Q: The target is an AsnC family transcriptional regulator from Actinomycetes: MPLLRPALDDIDRRLLDLLQIDADQTLRELGDQVGLTPSAVQRRIKRFKKAGLMRTVAVLDAQQTTGLTQALVMLTLAEESPTLHRRLANRLRKDPAVQQCYTLSGRWDYAVLVSAASVRELRDLSNRLFKSDDNIRRYDTMFVLDTVKAGTVIPVDLLG

The starting minibinder is: SLESMSREELEALRDDTYAAAKALSAAKMATDDEELGRAIDDEKYRVAGIYFEALRILRRRDQ

Predicted structure:
């Protein structure tokens, strides 16, 4: 079900663009950039959060935090049912080594981005998460050899 | 040990293992044979280990 949200005006769009780049700016700094008082900026930001449009987190720079070995694991299930999908999804959602997990509409059922401190540890992780699961028909562990881009920004023009 | 290799040797090894990793993934996708698939996976892990070790050494030397 699509969420009903207030239409974003031009100032909302500029604020969202600014916040996606640097959310540590003060309300005064943001206000100066969009032509609003700090209190008006705060009210708009509170509305974004209340609507579930945004939240603020720290993001580590993977290129500067070297030592991680990552893999994209593609898998298919042997038996498909809502119960079995939910069971696997919940198990993967809870595992801290799983950075991202998506269900797919193609030949693969899931794409899972996993991280470990080494290739050896990644093998152990893959065995624990995927090889040990009788309902996984096939999985392919594809090492992330180079991260070309891993961004979180959604250009606000895409929001309509 | 890869630590004794020159920069040029390490870069060649990095590039060769990069290409090998992509070829092994393609080979994995081309087969449904479980035994061959496991052998390909073993080789993928071995090649990836070399790739990341070469990459680590190169990055350390650039600091």
């Amino acid at each position: 079900m699509p969420l009903l949200r207030p239409a974003l005006d031009d100032i909302d769009r500029r604020l969202l663009d600014l916040l996606q780049i640097d959310a540590d700016q003060t309300l005064r700094e943001l206000g100066d950039q969009v032509g609003l008082t700090p209190s008006a900026v705060q009210r708009r930001i509170k509305r974004f959060k209340k609507a579930g449009l945004m939240r603020t987190v720290a993001v580590l720079d993977a290129q500067q935090t070297t030592g991680l070995t990552q893999a994209l694991v593609m898998l298919t299930l042997a038996e498909e049912s809502p119960t079995l999908h939910r069971r696997l999804a919940n198990r993967l959602r809870k595992d801290p080594a799983v950075q991202q997990c998506y269900t797919l509409s193609g030949r693969w059922d899931y794409a899972v981005l996993v991280s470990a401190a080494s290739v050896r540890e990644l093998r152990d992780l893959s065995n624990r998460l995927f090889k040990s699961d009788d309902n996984i028909r096939r999985y392919d562990t594809m090492f992330v050899l180079d991260t070309v881009k891993a961004g979180t920004v959604i250009p606000v023009d895409l929001l309509g | 040990s890869l630590e004794s290799m020159s920069r040029e040797e390490l870069e060649a090894l990095r590039d060769d293992t990069y290409a090998a990793a992509k070829a092994l993934s393609a080979a994995k996708m081309a087969t449904d044979d479980e035994e061959l698939g496991r052998a390909i996976d073993d080789e993928k892990y071995r090649v990836a280990g070399i790739y990341f070790e070469a990459l680590r050494i190169l990055r350390r030397r650039d600091q």

How does it sit?

A: All structures and binding changes here are computed predictions, not lab measurements. The binder has 63 residues, so any higher number belongs to the target. Its second helix lays Tyr45, Ala48, Tyr51 and Phe52 on a hydrophobic patch that includes Val119, Phe143 and Leu145. Lys28 and Lys44 hydrogen-bond to the backbone of a target strand, while Asp32, Asp42 and Lys44 form salt bridges with Arg138, Arg123 and Asp140, respectively.

Q: Does Lys28Arg weaken or strengthen the grip?

A: Neither, the predicted grip is essentially unchanged. Lysine hydrogen-bonds with Arg138 and Tyr139, whereas arginine only grazes Asp140, so those bonds seem dispensable. The starting sequence remains the working design.

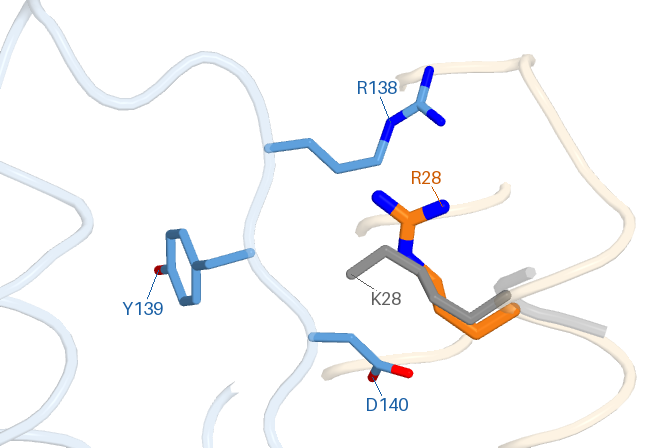
Lys28Arg near Arg138, Tyr139 and Asp140, with old side chains gray, new ones orange and target residues blue. Only one of the repeated predictions is pictured each time, with dashes for its possible hydrogen bonds; some don't hold up in repeat predictions, and the text doesn't count them.

Q: Any binding benefit from Phe52Asn?

A: None, it is a predicted liability and is dropped. Phenylalanine rests against Thr69, Val119, Phe143 and Leu145. With asparagine, the binder cannot be placed reliably, suggesting that a small polar group cannot cover this greasy surface.

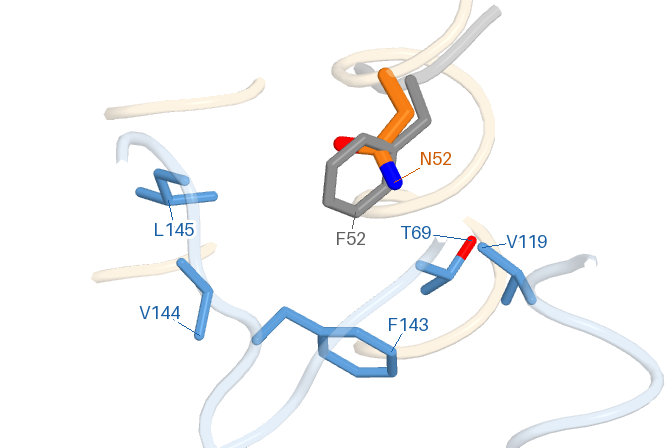
Phe52Asn near Thr69, Val119, Phe143 and Leu145.

Q: Can I order Asp32Tyr without losing binding?

A: Yes, predicted binding holds steady. The salt bridge to Arg138 gives way to ring packing on the same residue, apparently an even trade. Asp32 stays.

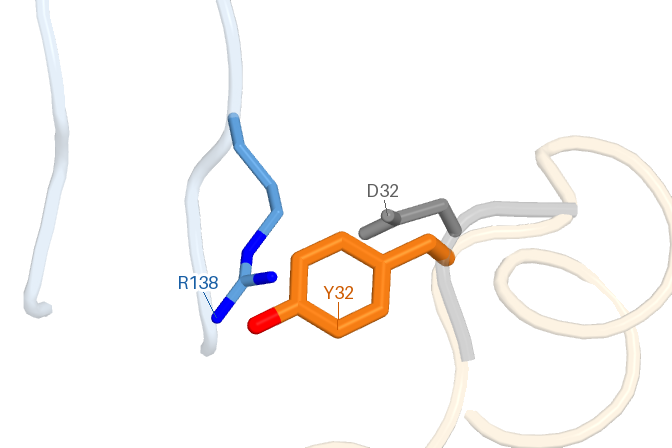
Asp32Tyr beside Arg138.

Q: Rate Tyr18Ala, Lys28Arg, Met29Gln and Asp41Glu together: helpful, harmful or neutral?

A: Helpful in the prediction, and this becomes the working design. The longer Glu41, though still near the negative Asp140, hydrogen-bonds to Thr141's side chain and backbone. Gln29 bonds to Asp140, Arg28 leans on it, and Arg59 now reaches Thr66's backbone. These gains may outweigh the Leu145 packing largely lost with Tyr18, but no single substitution can take credit.

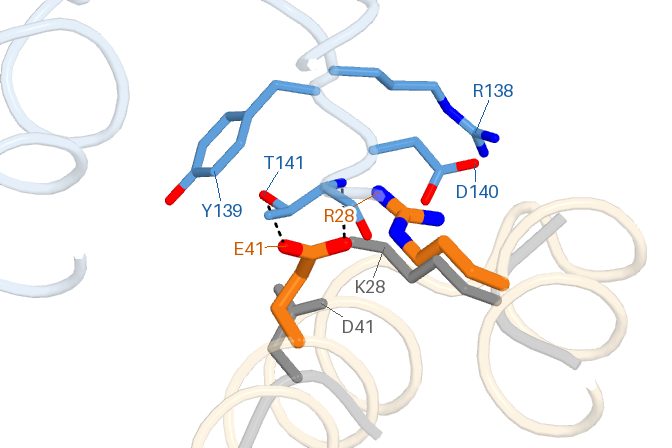
Lys28Arg and Asp41Glu near Arg138, Asp140 and Thr141.

Q: Which way does binding move with Arg38Glu, Tyr45Phe and Gly49Glu?

A: Upward, by prediction, and all three carry forward. Glu49 gives helix 2 a side chain against Val119, which glycine hardly reached. Phe45 keeps tyrosine's packing and adds Thr141, while Glu38 just brushes Lys131. Fuller coverage of the patch may explain the gain.

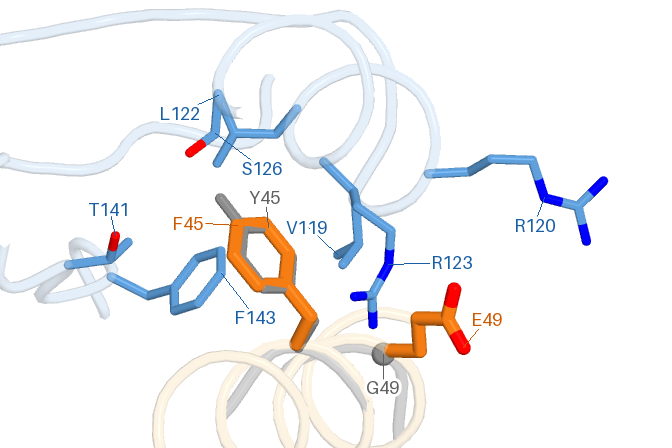
Tyr45Phe and Gly49Glu near Val119, Leu122, Arg123 and Phe143.

Q: Tighter or looser after Ser25Asn, Gln29Leu, Ala48Ser and Phe52Tyr?

A: Looser, as modelled, so none is kept. Tyr52 adds backbone hydrogen bonds to Gln70 and Val144, but Ser48 loses alanine's contact with Val119, and Arg59 lets go of Thr66. Positions 25 and 29 remain marginal. Burying new hydroxyls on a hydrophobic patch may cost more than the bonds repay.

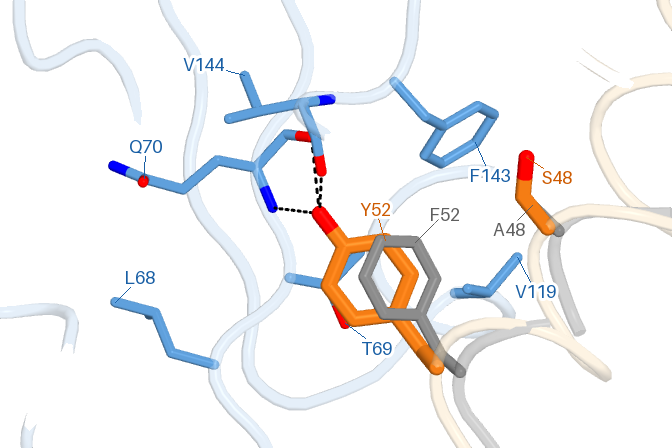
Phe52Tyr and Ala48Ser near Gln70, Val119, Phe143 and Val144.

Q: Does Lys44Ile strengthen or weaken the hold?

A: It strengthens the predicted hold and joins the working design. Lysine's salt bridge to Asp140 and hydrogen bond to Thr141 give way to isoleucine packing on Phe143, and Arg28 takes over the bridge. Position 44 apparently does more by extending the hydrophobic face while another residue serves the charge.

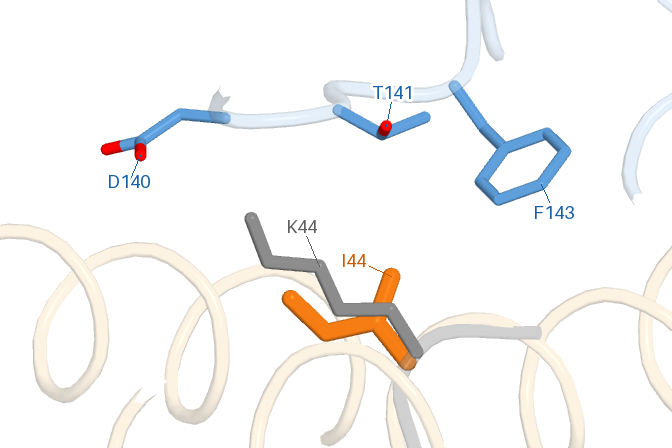
Lys44Ile near Asp140, Thr141 and Phe143.

Q: Is anything gained from Thr31Asn, Phe45Tyr and Ala48Pro?

A: No, they are a large predicted liability and are discarded. Tyr45 gains a hydrogen bond to Ser126, but Asn31 and Asp32 both lose hold of Arg138, and Pro48 loses Val119. Proline lacks the backbone hydrogen a helix needs, so distortion of helix 2 is a plausible cause.

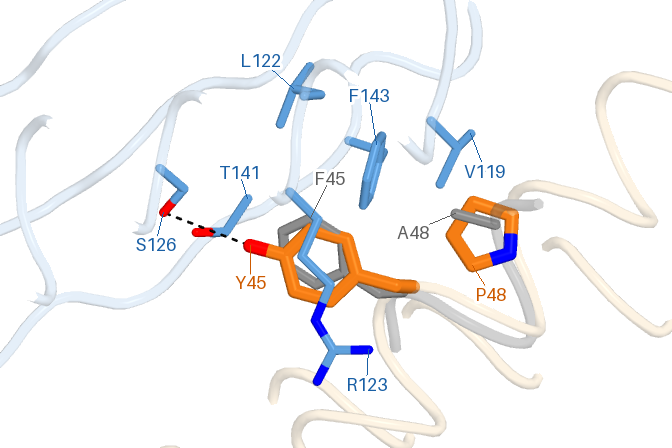
Phe45Tyr and Ala48Pro near Val119, Ser126 and Phe143.

Q: Can I order Leu2Phe, Ala21Leu, Tyr51Phe and Arg56Gly without sacrificing binding?

A: Yes, binding is expected to improve, and this becomes the working design. Phe51 still packs on Leu145 but gives up tyrosine's backbone hydrogen bond. Leu21 skims Leu145, and positions 2 and 56 make no lasting contact. The contacts don't explain the gain.

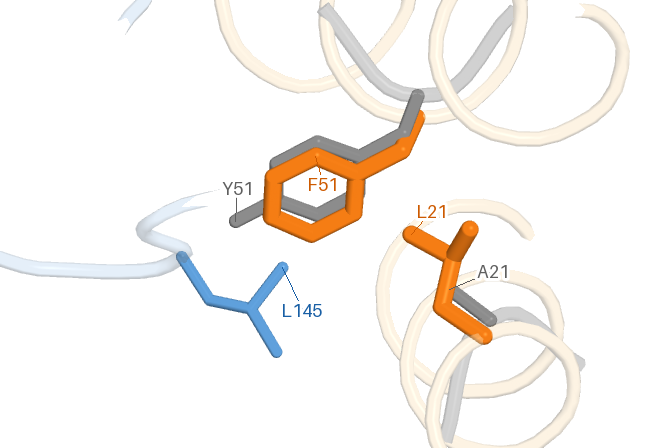
Tyr51Phe and Ala21Leu beside Leu145.

Q: How does Phe45Tyr rate on its own?

A: Neutral in the prediction, so Phe45 stays. Both rings lie against Leu122, Arg123, Thr141 and Phe143. The hydroxyl seems unimportant, which suggests that the earlier gain and loss involving this swap came from the accompanying substitutions.

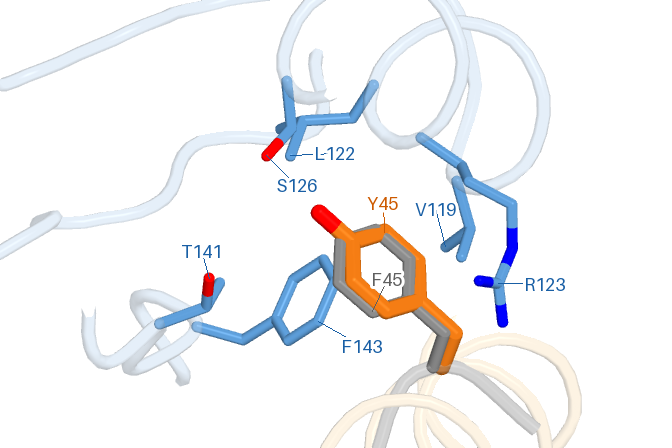
Phe45Tyr near Leu122, Arg123, Thr141 and Phe143.

Q: In which direction do Ser25Leu, Glu41Phe, Phe51Trp and Leu55Ala shift binding?

A: Downward, as computed, and the variant is set aside. Leu25 gains packing on Asp140 and Met142, Trp51 keeps Leu145, and Ala55 loses a faint contact. Phe41 rests on Tyr139 but cannot hydrogen-bond to Thr141, and Thr31 and Asp32 release Arg138. Added bulk apparently fails to replace the polar contacts along the strand.

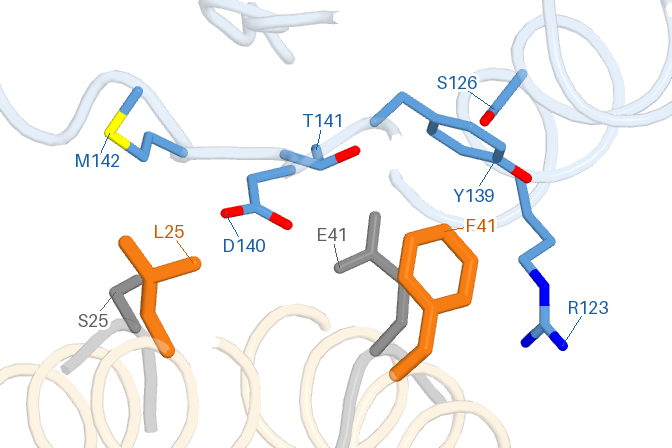
Glu41Phe and Ser25Leu near Tyr139, Asp140, Thr141 and Met142.

Q: Is binding tighter or looser with Arg28Lys, Gln29Glu, Phe45Tyr and Glu49Asp?

A: Predicted to be looser, so the working design stands. Lys28, Tyr45 and Asp49 largely preserve the old contacts, and Glu29 adds a salt bridge to Arg107. However, Glu41 loses its bond to Thr141's backbone, which may contribute.

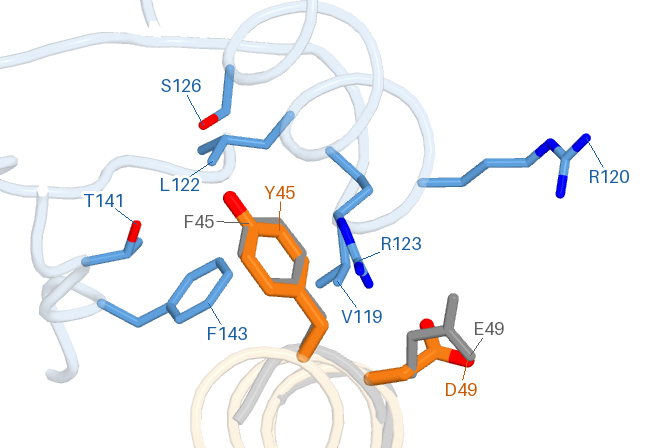
Phe45Tyr and Glu49Asp near Val119, Arg123 and Phe143.

Q: What do Arg28Glu, Gln29Asn and Leu55Phe do to the grip?

A: They weaken the modelled grip and are not adopted. Glu28 puts a negative charge beside Asp140 in place of a salt bridge, a likely source of repulsion. Asn29's backbone bonds to Arg138, but Glu41 shifts from Thr141 to Tyr139, and Phe55 finds no stable contact.

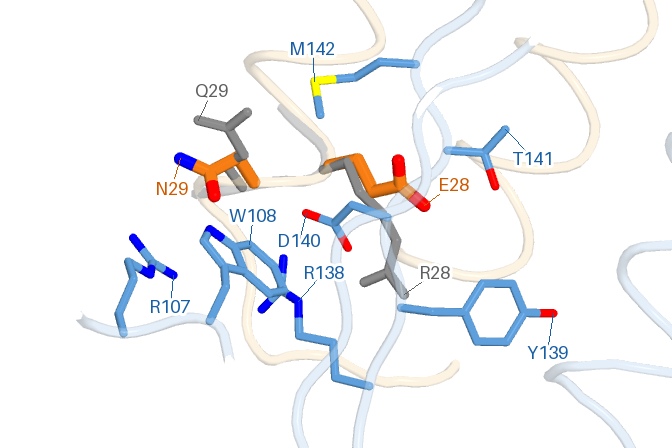
Arg28Glu and Gln29Asn near Arg138, Tyr139 and Asp140.

Q: Does Ser25Pro bring any benefit?

A: No, it carries a predicted cost, so Ser25 stays. Proline packs on Met142, which serine only grazed, but Arg28 loses packing on Asp140 and Glu41 loses its bond to Thr141's backbone. Proline may bend helix 1 and displace these contacts.

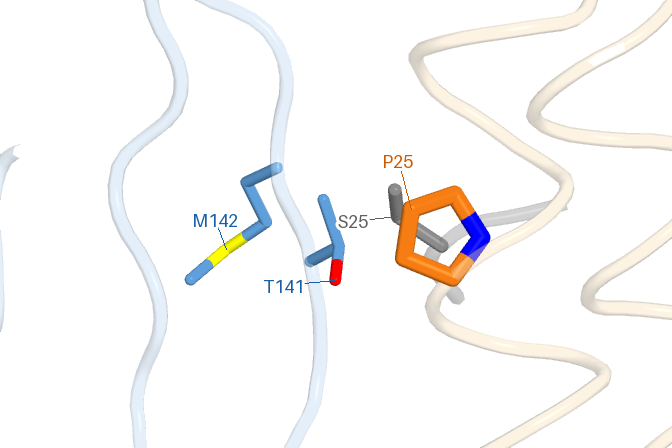
Ser25Pro near Thr141 and Met142.

Q: Is Arg59Asp safe to order?

A: Yes, binding is expected to hold, though without a gain Arg59 stays. Arginine packs on Thr66 and bonds to its backbone, while aspartate scarcely reaches it. This edge contact seems to contribute little.

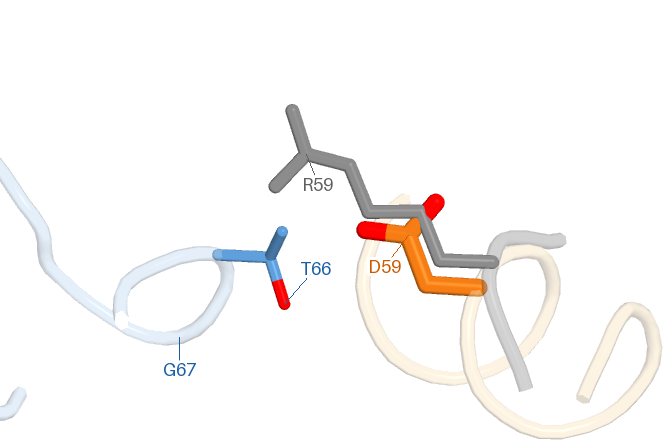
Arg59Asp near Thr66 and Gly67.

Q: Do Leu21Val, Lys22Pro and Ala48Thr help, hurt or neither?

A: They hurt predicted binding badly and are dropped. Val21 packs on Leu145 and Glu49 pairs with Arg120, but Thr48 loses Val119, and Phe52 comes off Thr69 and Phe143. Branched threonine may crowd the patch, while Pro22, with no lasting target contact, may disrupt helix 1.

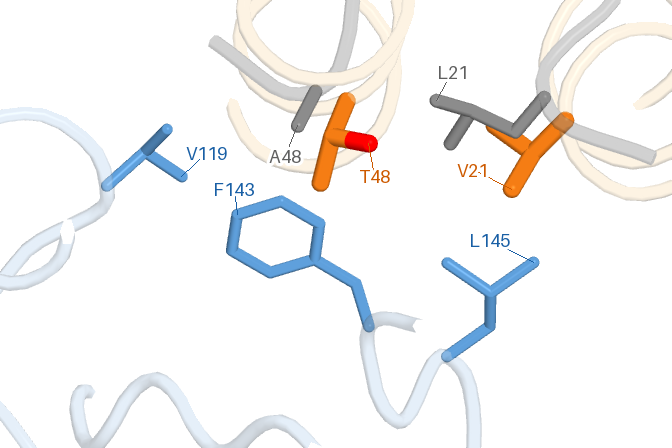
Ala48Thr and Leu21Val near Val119, Phe143 and Leu145.

Q: Does binding go up or down with Ser25Ala, Asp32Val and Phe45Val?

A: Sharply down in the prediction, so none is retained. Val45 keeps Arg123 but loses the ring's packing on Leu122, Thr141 and Phe143. Val32 forfeits the Arg138 salt bridge, and Ala25 remains marginal. Since Asp32Tyr lost that bridge harmlessly, the gap at 45 is the likelier cause.

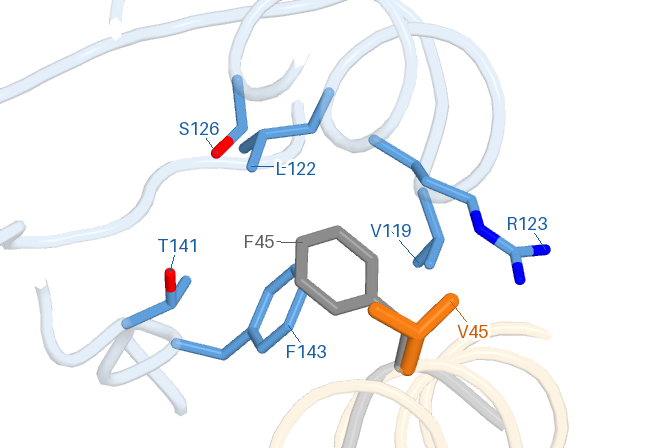
Phe45Val near Leu122, Arg123, Thr141 and Phe143.

Q: Which design is best overall?

A: The working design reached with Leu2Phe, Ala21Leu, Tyr51Phe and Arg56Gly. It is predicted to bind far better than the start, with a confidently modelled interface: SFESMSREELEALRDDTAAALKALSAARQATDDEELGEAIEDEIFRVAEIFFEALGILRRRDQ

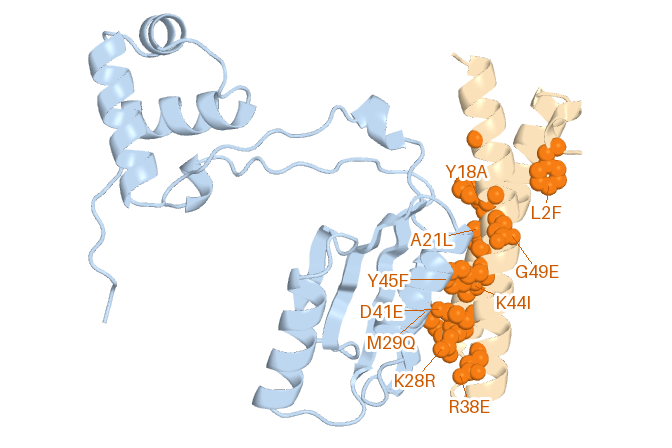
The final complex, with the target pale blue, the binder pale orange and side chains that differ from the start as orange spheres.

Q: What does this target want from a binder?

A: The predictions favor a hydrophobic helix face over Val119, Leu122, Phe143 and Leu145: isoleucine at 44, phenylalanine or tyrosine at 45, little alanine at 48, and phenylalanine at 51 and 52. Glu49 adds cover on Val119.

Along the strand, they favor a positive residue at 28 facing Asp140 and glutamate at 41 bonding to Thr141. Thr31 and Asp32 hold Arg138, and Asp42 pairs with Arg123, although 32 tolerates tyrosine and 59, at the edge, tolerates aspartate.

They disfavor a small polar residue at 52 and proline within the helices. Shrinking 45, enlarging 48, making 28 acidic and making 41 aromatic also look risky, though these appear only alongside other substitutions.